Interviewer: What is the target, and where does the binder sit?

Designer: The target is a DUF2794 domain-containing protein from Pseudomonadota. The site combines an exposed strand, a neighbouring helix and nearby loops. A 94-residue minibinder pairs its first strand with that target strand and brings helices against the surrounding surface. All the structures and binding effects here are computed predictions, not measurements.

Interviewer: The target sequence is: MNGRTVFFERPELDRLLRFYGRMVAAGEWRDYALDALPDRALFSVYRRTSEAPLFQIEKRPEEARKNGAYSVRAVDGRILRRGHELERVLAVLEPKRMRVVGD

The starting binder, our first parent sequence, is: SLYTVRYSHDAEKSDNPFVRLAAKLIRAHFNPRSPKEEVIRAADEFEAYVDRNLPEERARRGRRIARGVRAGMERDDGHAAYQAIQNGAPLFSQ

Predicted complex (target, then binder):
């Protein structure tokens, strides 16, 4: 493999697919796509096969020295979070948790 | 793109055996919790299908993918198995 194509490494895939599996179990997501490109790797998440992606998780190694290699992008192109640690970036997609009301 | 590999839940239910077996192989390998034996079995089934049913040029590509996955899994080199699937992405695309 030359150094131009960017892949997710196995630990990154483990984290992405573990997170994806939880979201599928919750009924939020159904499909995904993986892209390996010259400057980035993409993990795209879909509600259904025929729809546009709900989110894209992106790894850009060139950005690691700046604001972080990992980002989550919404379908409209807006970056919801960028950072240096994949787990922290993915957290932006966690469903709202049930809160204890009052005392 | 040249290296896009897409997984669809519906593809595993496809009436088209190539689509179904490709989806099973993709799911089995990309899921880190899949047992090694499940991945190898999915690769073997995919290989058997492409050998029997596709024109030689496509069958050769499919064999290369399946054998790369199996060899990677047998060596505990999941990255090599992953790359075999990603590098074979054109065979899976429309």

What does Q to L at position 86 of the binder do?

Designer: Q86, in the binder's fifth helix, rests against target F7. The mutation is predicted to be harmless, with no real gain. Leucine also touches F7, so extra hydrophobicity alone seems to add little. A mutant replaces the parent sequence only when it ranks better, so Q86 stays.

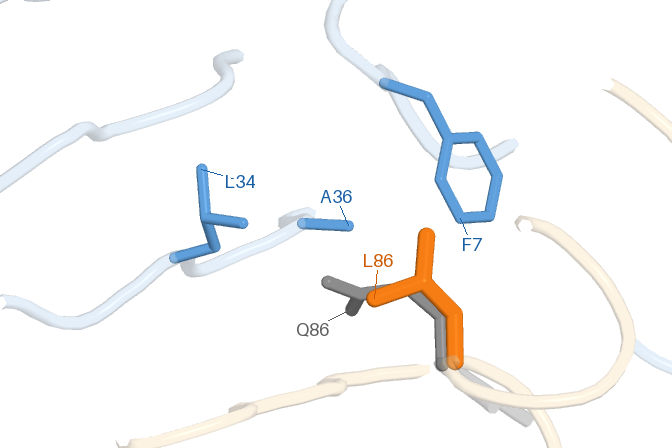
Q to L at position 86, with the old side chain gray, the new one orange, and target F7, L34 and A36 blue. Only one of the repeated predictions is pictured each time, with dashes for its possible hydrogen bonds; a bond that most other predictions lack is treated as absent in the text.

Interviewer: And Y to H at position 7?

Designer: Binder Y7 lies against target Y32, and their backbones hydrogen-bond across the paired strands. Histidine is predicted to destabilize the complex. No reliable pose emerges, but the smaller, more polar ring may fill this space poorly.

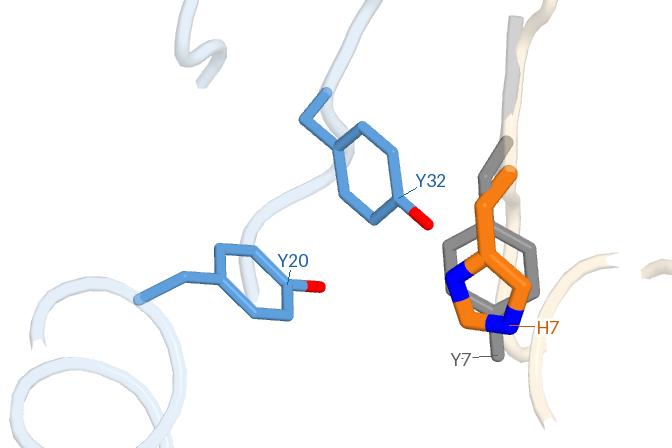
Y to H at position 7, beside target Y20 and Y32.

Interviewer: What about Y to L at position 3?

Designer: Y3, in the loop before the binder's strand, touches target A36. Predicted stability is about unchanged. Leucine makes a backbone hydrogen bond with A36, and the aromatic ring appears dispensable.

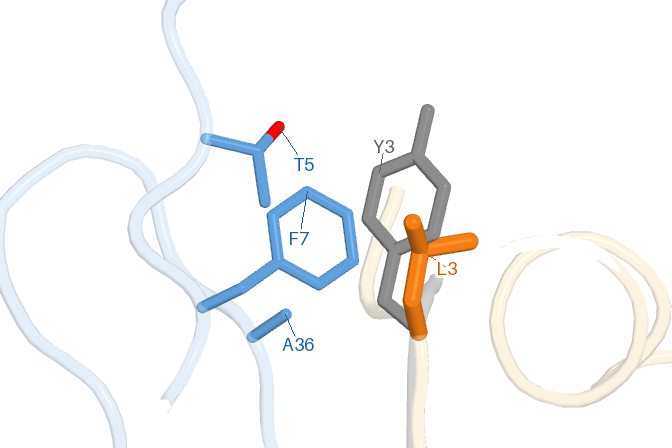
Y to L at position 3, near target T5, F7 and A36.

Interviewer: Suppose Y to F at position 7 comes with E to G at position 12.

Designer: Binder Y7 pairs with target Y32, while E12, in the binder's first helix, has no steady target contact. Together the mutations are predicted to be harmful, and the mutant's placement is uncertain. Losing the tyrosine hydroxyl could matter, or glycine could loosen the helix; the two effects cannot be separated.

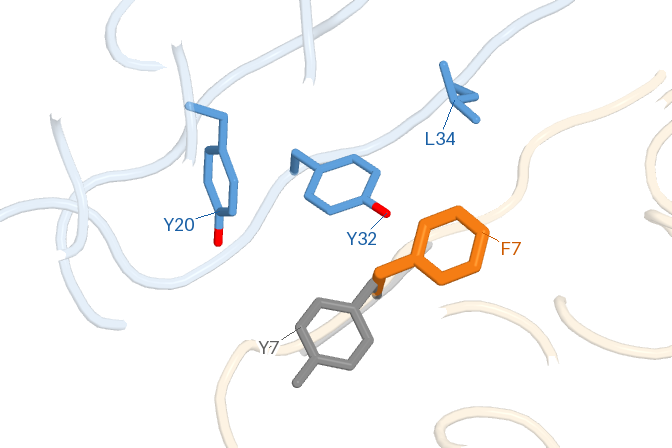
Y to F at position 7, with target Y20, Y32 and L34.

Interviewer: How does T to R at position 4 fare?

Designer: T4, on the binder's strand, touches and hydrogen-bonds to target D35. Arginine is predicted to be harmless. It forms a salt bridge with D35 and reaches target A33, while binder R6 loses its hydrogen bond to the backbone of target T49. Gain and loss may cancel.

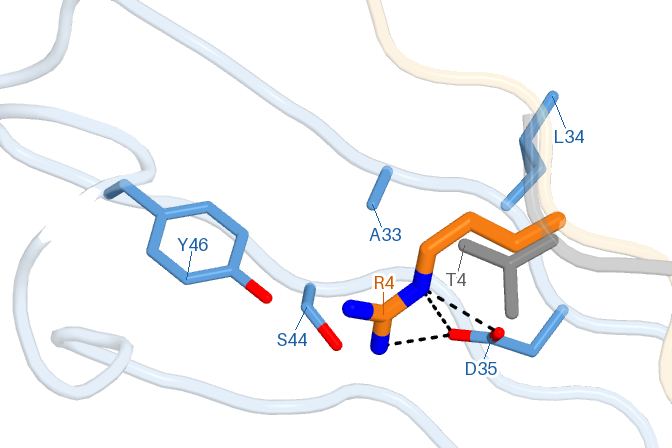
T to R at position 4, among target A33, L34, D35, S44 and Y46.

Interviewer: What about S to K at position 1 with V to W at position 5?

Designer: Binder S1 hydrogen-bonds to target D35, and binder V5 pairs its backbone with target L34. This mutant is predicted to destabilize the complex, and it has no dependable pose. Tryptophan may crowd the paired strands, though the lysine could also contribute.

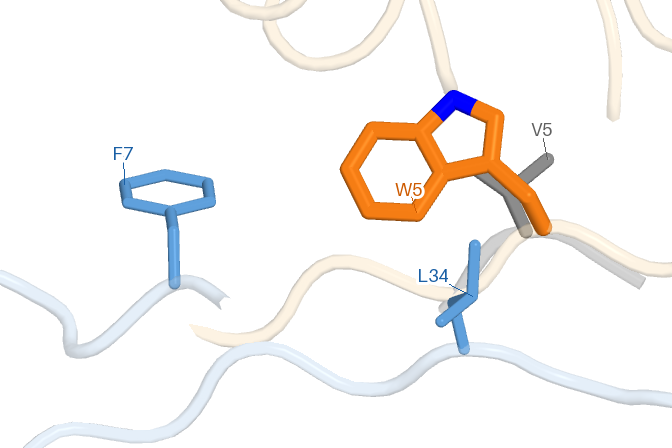
V to W at position 5, beside target F7 and L34.

Interviewer: And F to K at position 30 with Y to D at position 82?

Designer: F30, in the binder's second helix, lies against target Y32 and L34. Y82, in its fifth, meets target F7 and L13. The pair is predicted to be harmful. The new contacts are uncertain, but putting charges against a hydrophobic surface probably strips them of water with little compensation.

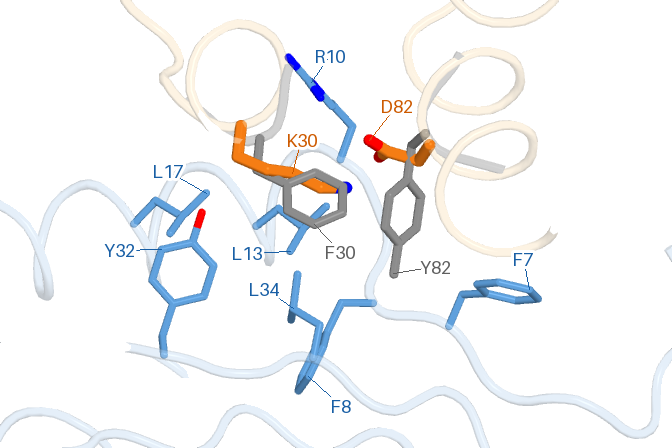
F to K at position 30 and Y to D at position 82, overlaid on the parent's pose with target F7, F8, R10, L13, L17, Y32 and L34.

Interviewer: What happens with H to W at position 9 and H to Q at position 79?

Designer: Binder H9 touches target R30 and hydrogen-bonds through its backbone to target D31. Binder H79 only grazes target E9. The combination is predicted to be helpful and becomes the parent sequence. Tryptophan keeps the old contacts, reaches target V24, and hydrogen-bonds to target Y20 and the R30 backbone. Glutamine hydrogen-bonds to target E9 and the R10 backbone. Either could supply the gain, which comes despite binder R6 losing its contacts with target D31, A33 and Y46.

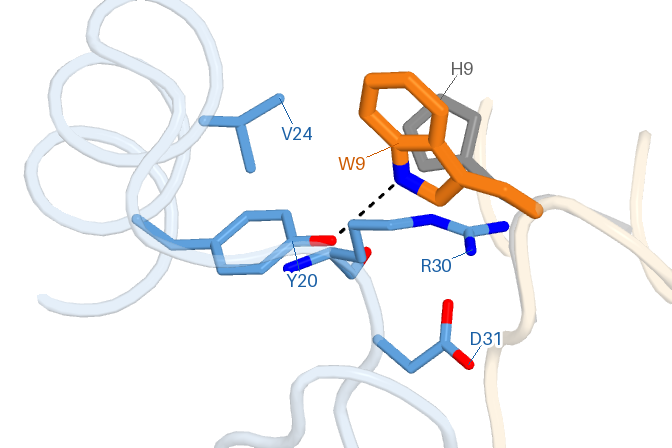
H to W at position 9, with target Y20, V24, R30 and D31.

Interviewer: From there, what about H to A at position 29 with F to R at position 30?

Designer: Binder H29 hydrogen-bonds to target R10 through both backbone and side chain. Binder F30 now covers target L13, L17, Y32 and L34. The prediction is strong destabilization, with no trustworthy pose. Alanine cannot make the side-chain bond and arginine brings charge to a hydrophobic patch, so both are plausible causes.

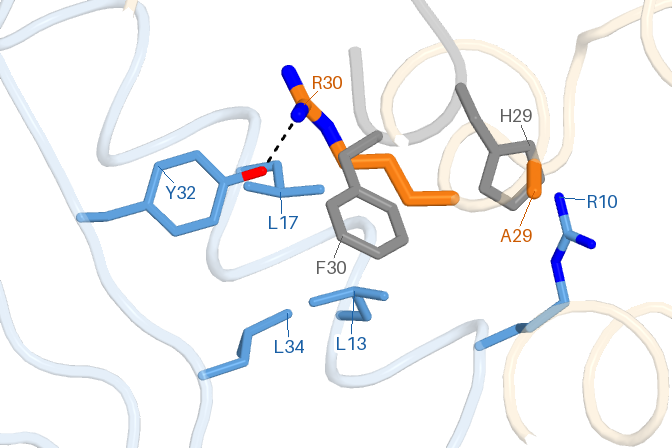
H to A at position 29 and F to R at position 30, with target R10, L13, L17, Y32 and L34.

Interviewer: And R to I at position 33?

Designer: R33, in a binder loop, sits near target R18, another positive charge. Isoleucine is predicted to be very harmful. The mutant cannot be placed reliably, and the contacts do not explain the result, since removing a repulsion would ordinarily help. Perhaps the binder's own loop depends on arginine.

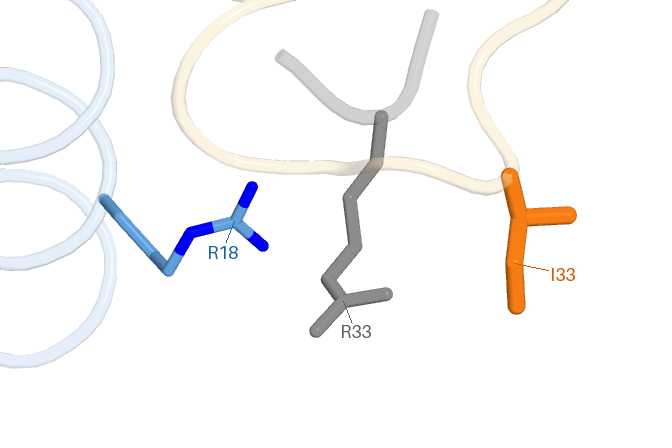
R to I at position 33, overlaid on the parent's pose near target R18.

Interviewer: What does Q to M at position 86 do?

Designer: Binder Q86 still rests on target F7. Methionine is predicted to stabilize the complex and joins the parent sequence. It touches both F7 and L34 of the target. Its flexible, unbranched chain may span that hydrophobic surface in a way branched leucine cannot.

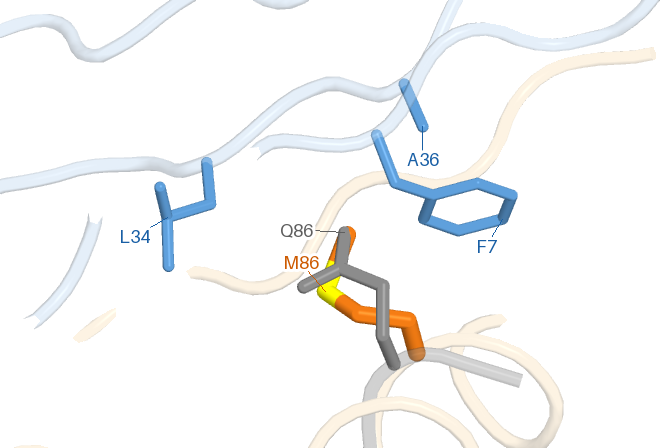
Q to M at position 86, beside target F7, L34 and A36.

Interviewer: How about Y to N at position 3?

Designer: Binder Y3 now touches target T5 and A36, with a backbone bond to A36. Asparagine is predicted to be very helpful, and it is carried forward. It keeps that bond and contacts target L37, while binder R6 regains its salt bridge with target D31 and its packing against A33 and Y46. A small polar residue may let the strand settle better. Simply removing the ring seems insufficient, given leucine's neutral result, although that comes from a different parent sequence.

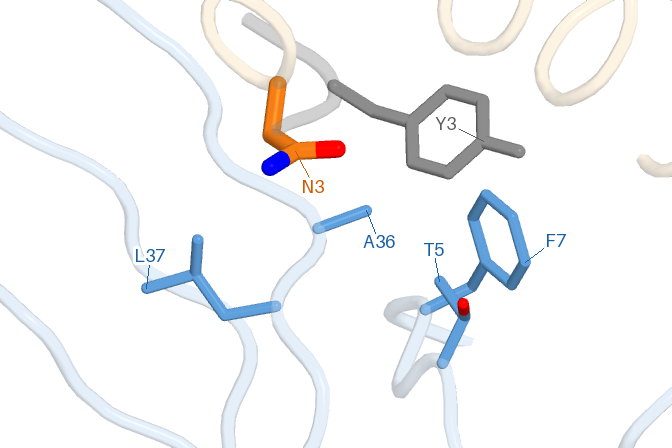
Y to N at position 3, with target T5, F7, A36 and L37.

Interviewer: And D to S at position 10?

Designer: Binder D10 forms a salt bridge with target R30 and a hydrogen bond with target T49. The mutation is predicted to be harmful. Serine makes neither and only brushes R30, which suggests that the negative charge matters here.

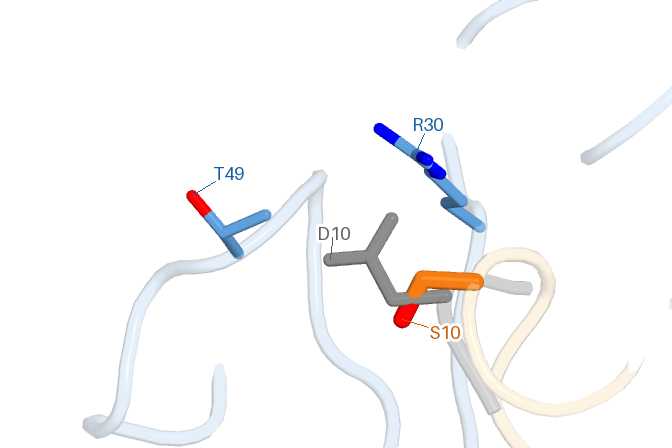
D to S at position 10, near target R30 and T49.

Interviewer: What about W to P at position 9?

Designer: Binder W9 lies against target V24 and R30, with hydrogen bonds to R30 and D31. Proline is predicted to be harmless but no better, so tryptophan stays. Of those contacts, only the packing against R30 survives. Proline often suits the start of a helix, which might offset the losses.

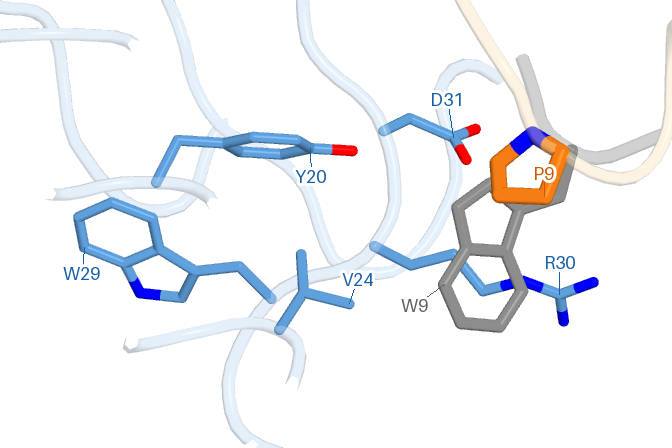
W to P at position 9, among target Y20, V24, W29, R30 and D31.

Interviewer: How does Q to Y at position 79 fare?

Designer: In this parent sequence, binder Q79 hydrogen-bonds to the backbone of target F8 and R10 and touches E9. Tyrosine is predicted to destabilize the complex greatly. It lies against all three and keeps the F8 bond, but loses the R10 bond, and binder H29 also loses a bond to R10. Added packing seems a poor substitute for these polar contacts.

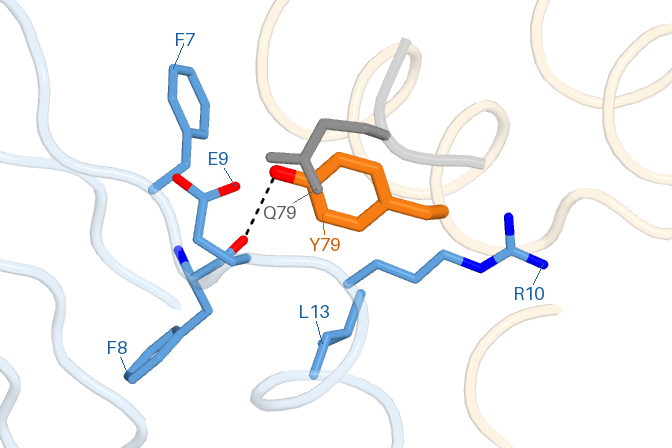
Q to Y at position 79, with target F7, F8, E9, R10 and L13.

Interviewer: And Q to M at position 83?

Designer: Q83, in the binder's fifth helix, touches target F7. This mutation is predicted to be very harmful. Methionine still touches F7, so the local contacts offer no explanation. Farther away, binder N3 leaves target L37 and binder R6 loses its salt bridge, possibly reflecting a shift in how the strand sits.

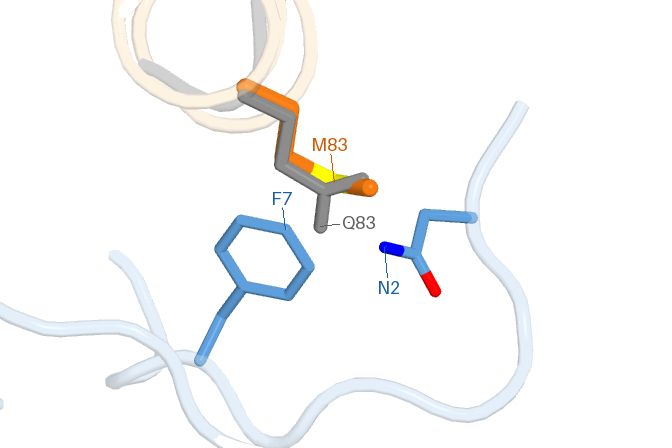
Q to M at position 83, near target N2 and F7.

Interviewer: What does W to Y at position 9 do?

Designer: Binder W9, again, contacts target V24, R30 and D31. Tyrosine is predicted to destabilize the complex. It retains only the backbone bond to D31, and binder R6 loses its salt bridge and packing. Tyrosine may give up tryptophan's fit without offering proline's compensating rigidity.

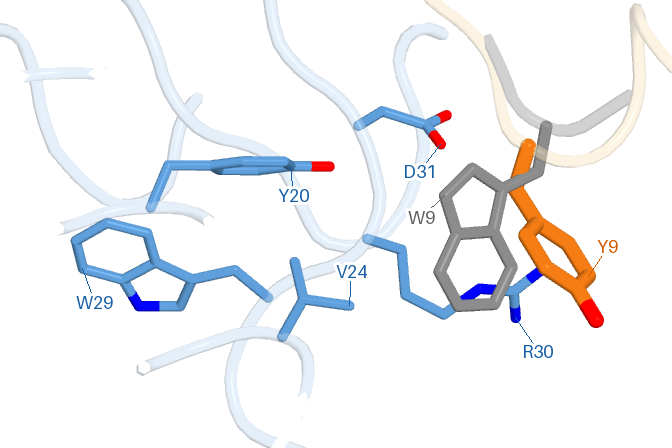
W to Y at position 9, among target Y20, V24, W29, R30 and D31.

Interviewer: How about M to R at position 86?

Designer: Binder M86 now reaches target F7, L34 and D35. Arginine is predicted to be very harmful. It keeps only the F7 contact, and binder N3 and R6 lose contacts too. Length alone seems insufficient when the side chain brings a charge to this largely hydrophobic spot.

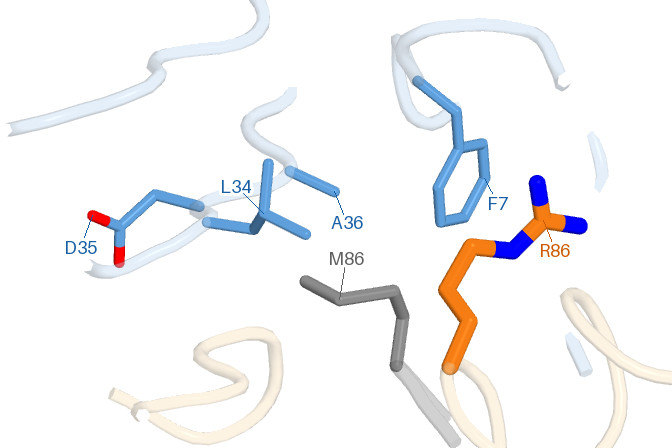
M to R at position 86, with target F7, L34, D35 and A36.

Interviewer: And Q to W at position 79?

Designer: Binder Q79 holds the target backbone at F8 and R10 through hydrogen bonds. A large destabilization is predicted. Tryptophan lies against target F8, E9 and R10 but makes neither bond, and binder H29 loses its hydrogen bonds to R10. As with tyrosine, a bulky ring probably disrupts this polar network.

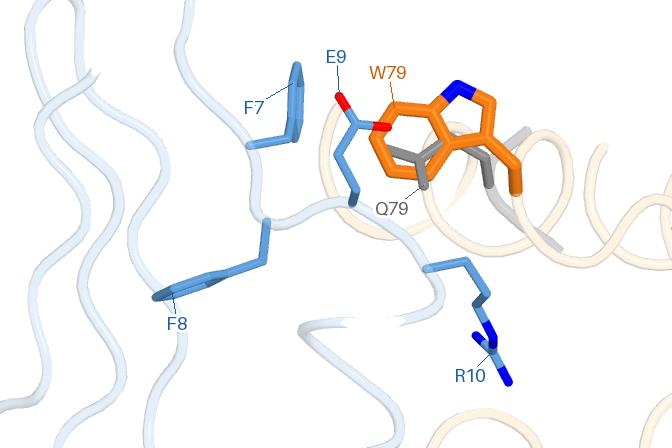
Q to W at position 79, beside target F7, F8, E9 and R10.

Interviewer: Which design ranks best overall?

Designer: The one combining Y to N at position 3, H to W at position 9, H to Q at position 79 and Q to M at position 86. Together these are predicted to stabilize the complex greatly relative to the start, and the interface is modelled with confidence. Its sequence is: SLNTVRYSWDAEKSDNPFVRLAAKLIRAHFNPRSPKEEVIRAADEFEAYVDRNLPEERARRGRRIARGVRAGMERDDGQAAYQAIMNGAPLFSQ

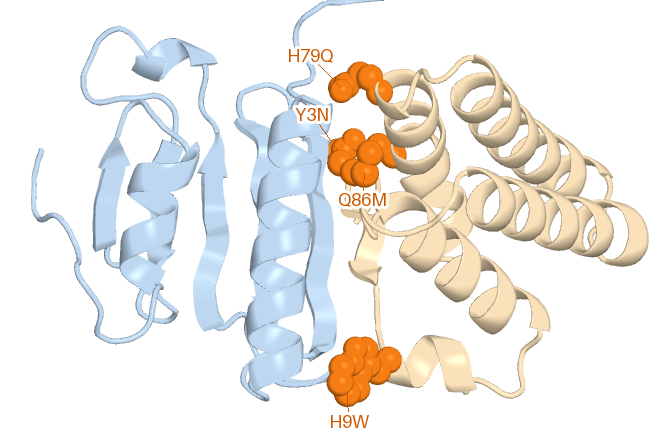
The whole final complex, with the target pale blue, the binder pale orange, and side chains that differ from the start as orange spheres.

Interviewer: So what does this target want from a binder?

Designer: The predictions favor backbone pairing between binder positions 3, 5 and 7 and target A36, L34 and Y32, with a small polar asparagine at 3 and tyrosine retained at 7. Complementary charges sit alongside: binder R6 meets target D31, and binder D10 meets target R30. Position 9 accepts tryptophan or proline better than tyrosine.

They also favor covering the target's hydrophobic F7, L13, L17 and L34 with aromatic residues at binder positions 30 and 82 and a flexible methionine at 86. Around target F8 and R10, they favor hydrogen bonds from binder Q79 and H29.

The predictions argue against charges on the hydrophobic patch, large rings at position 79 and losing the acid at 10. They also favor keeping binder R33 and Q83, although the contacts do not show why.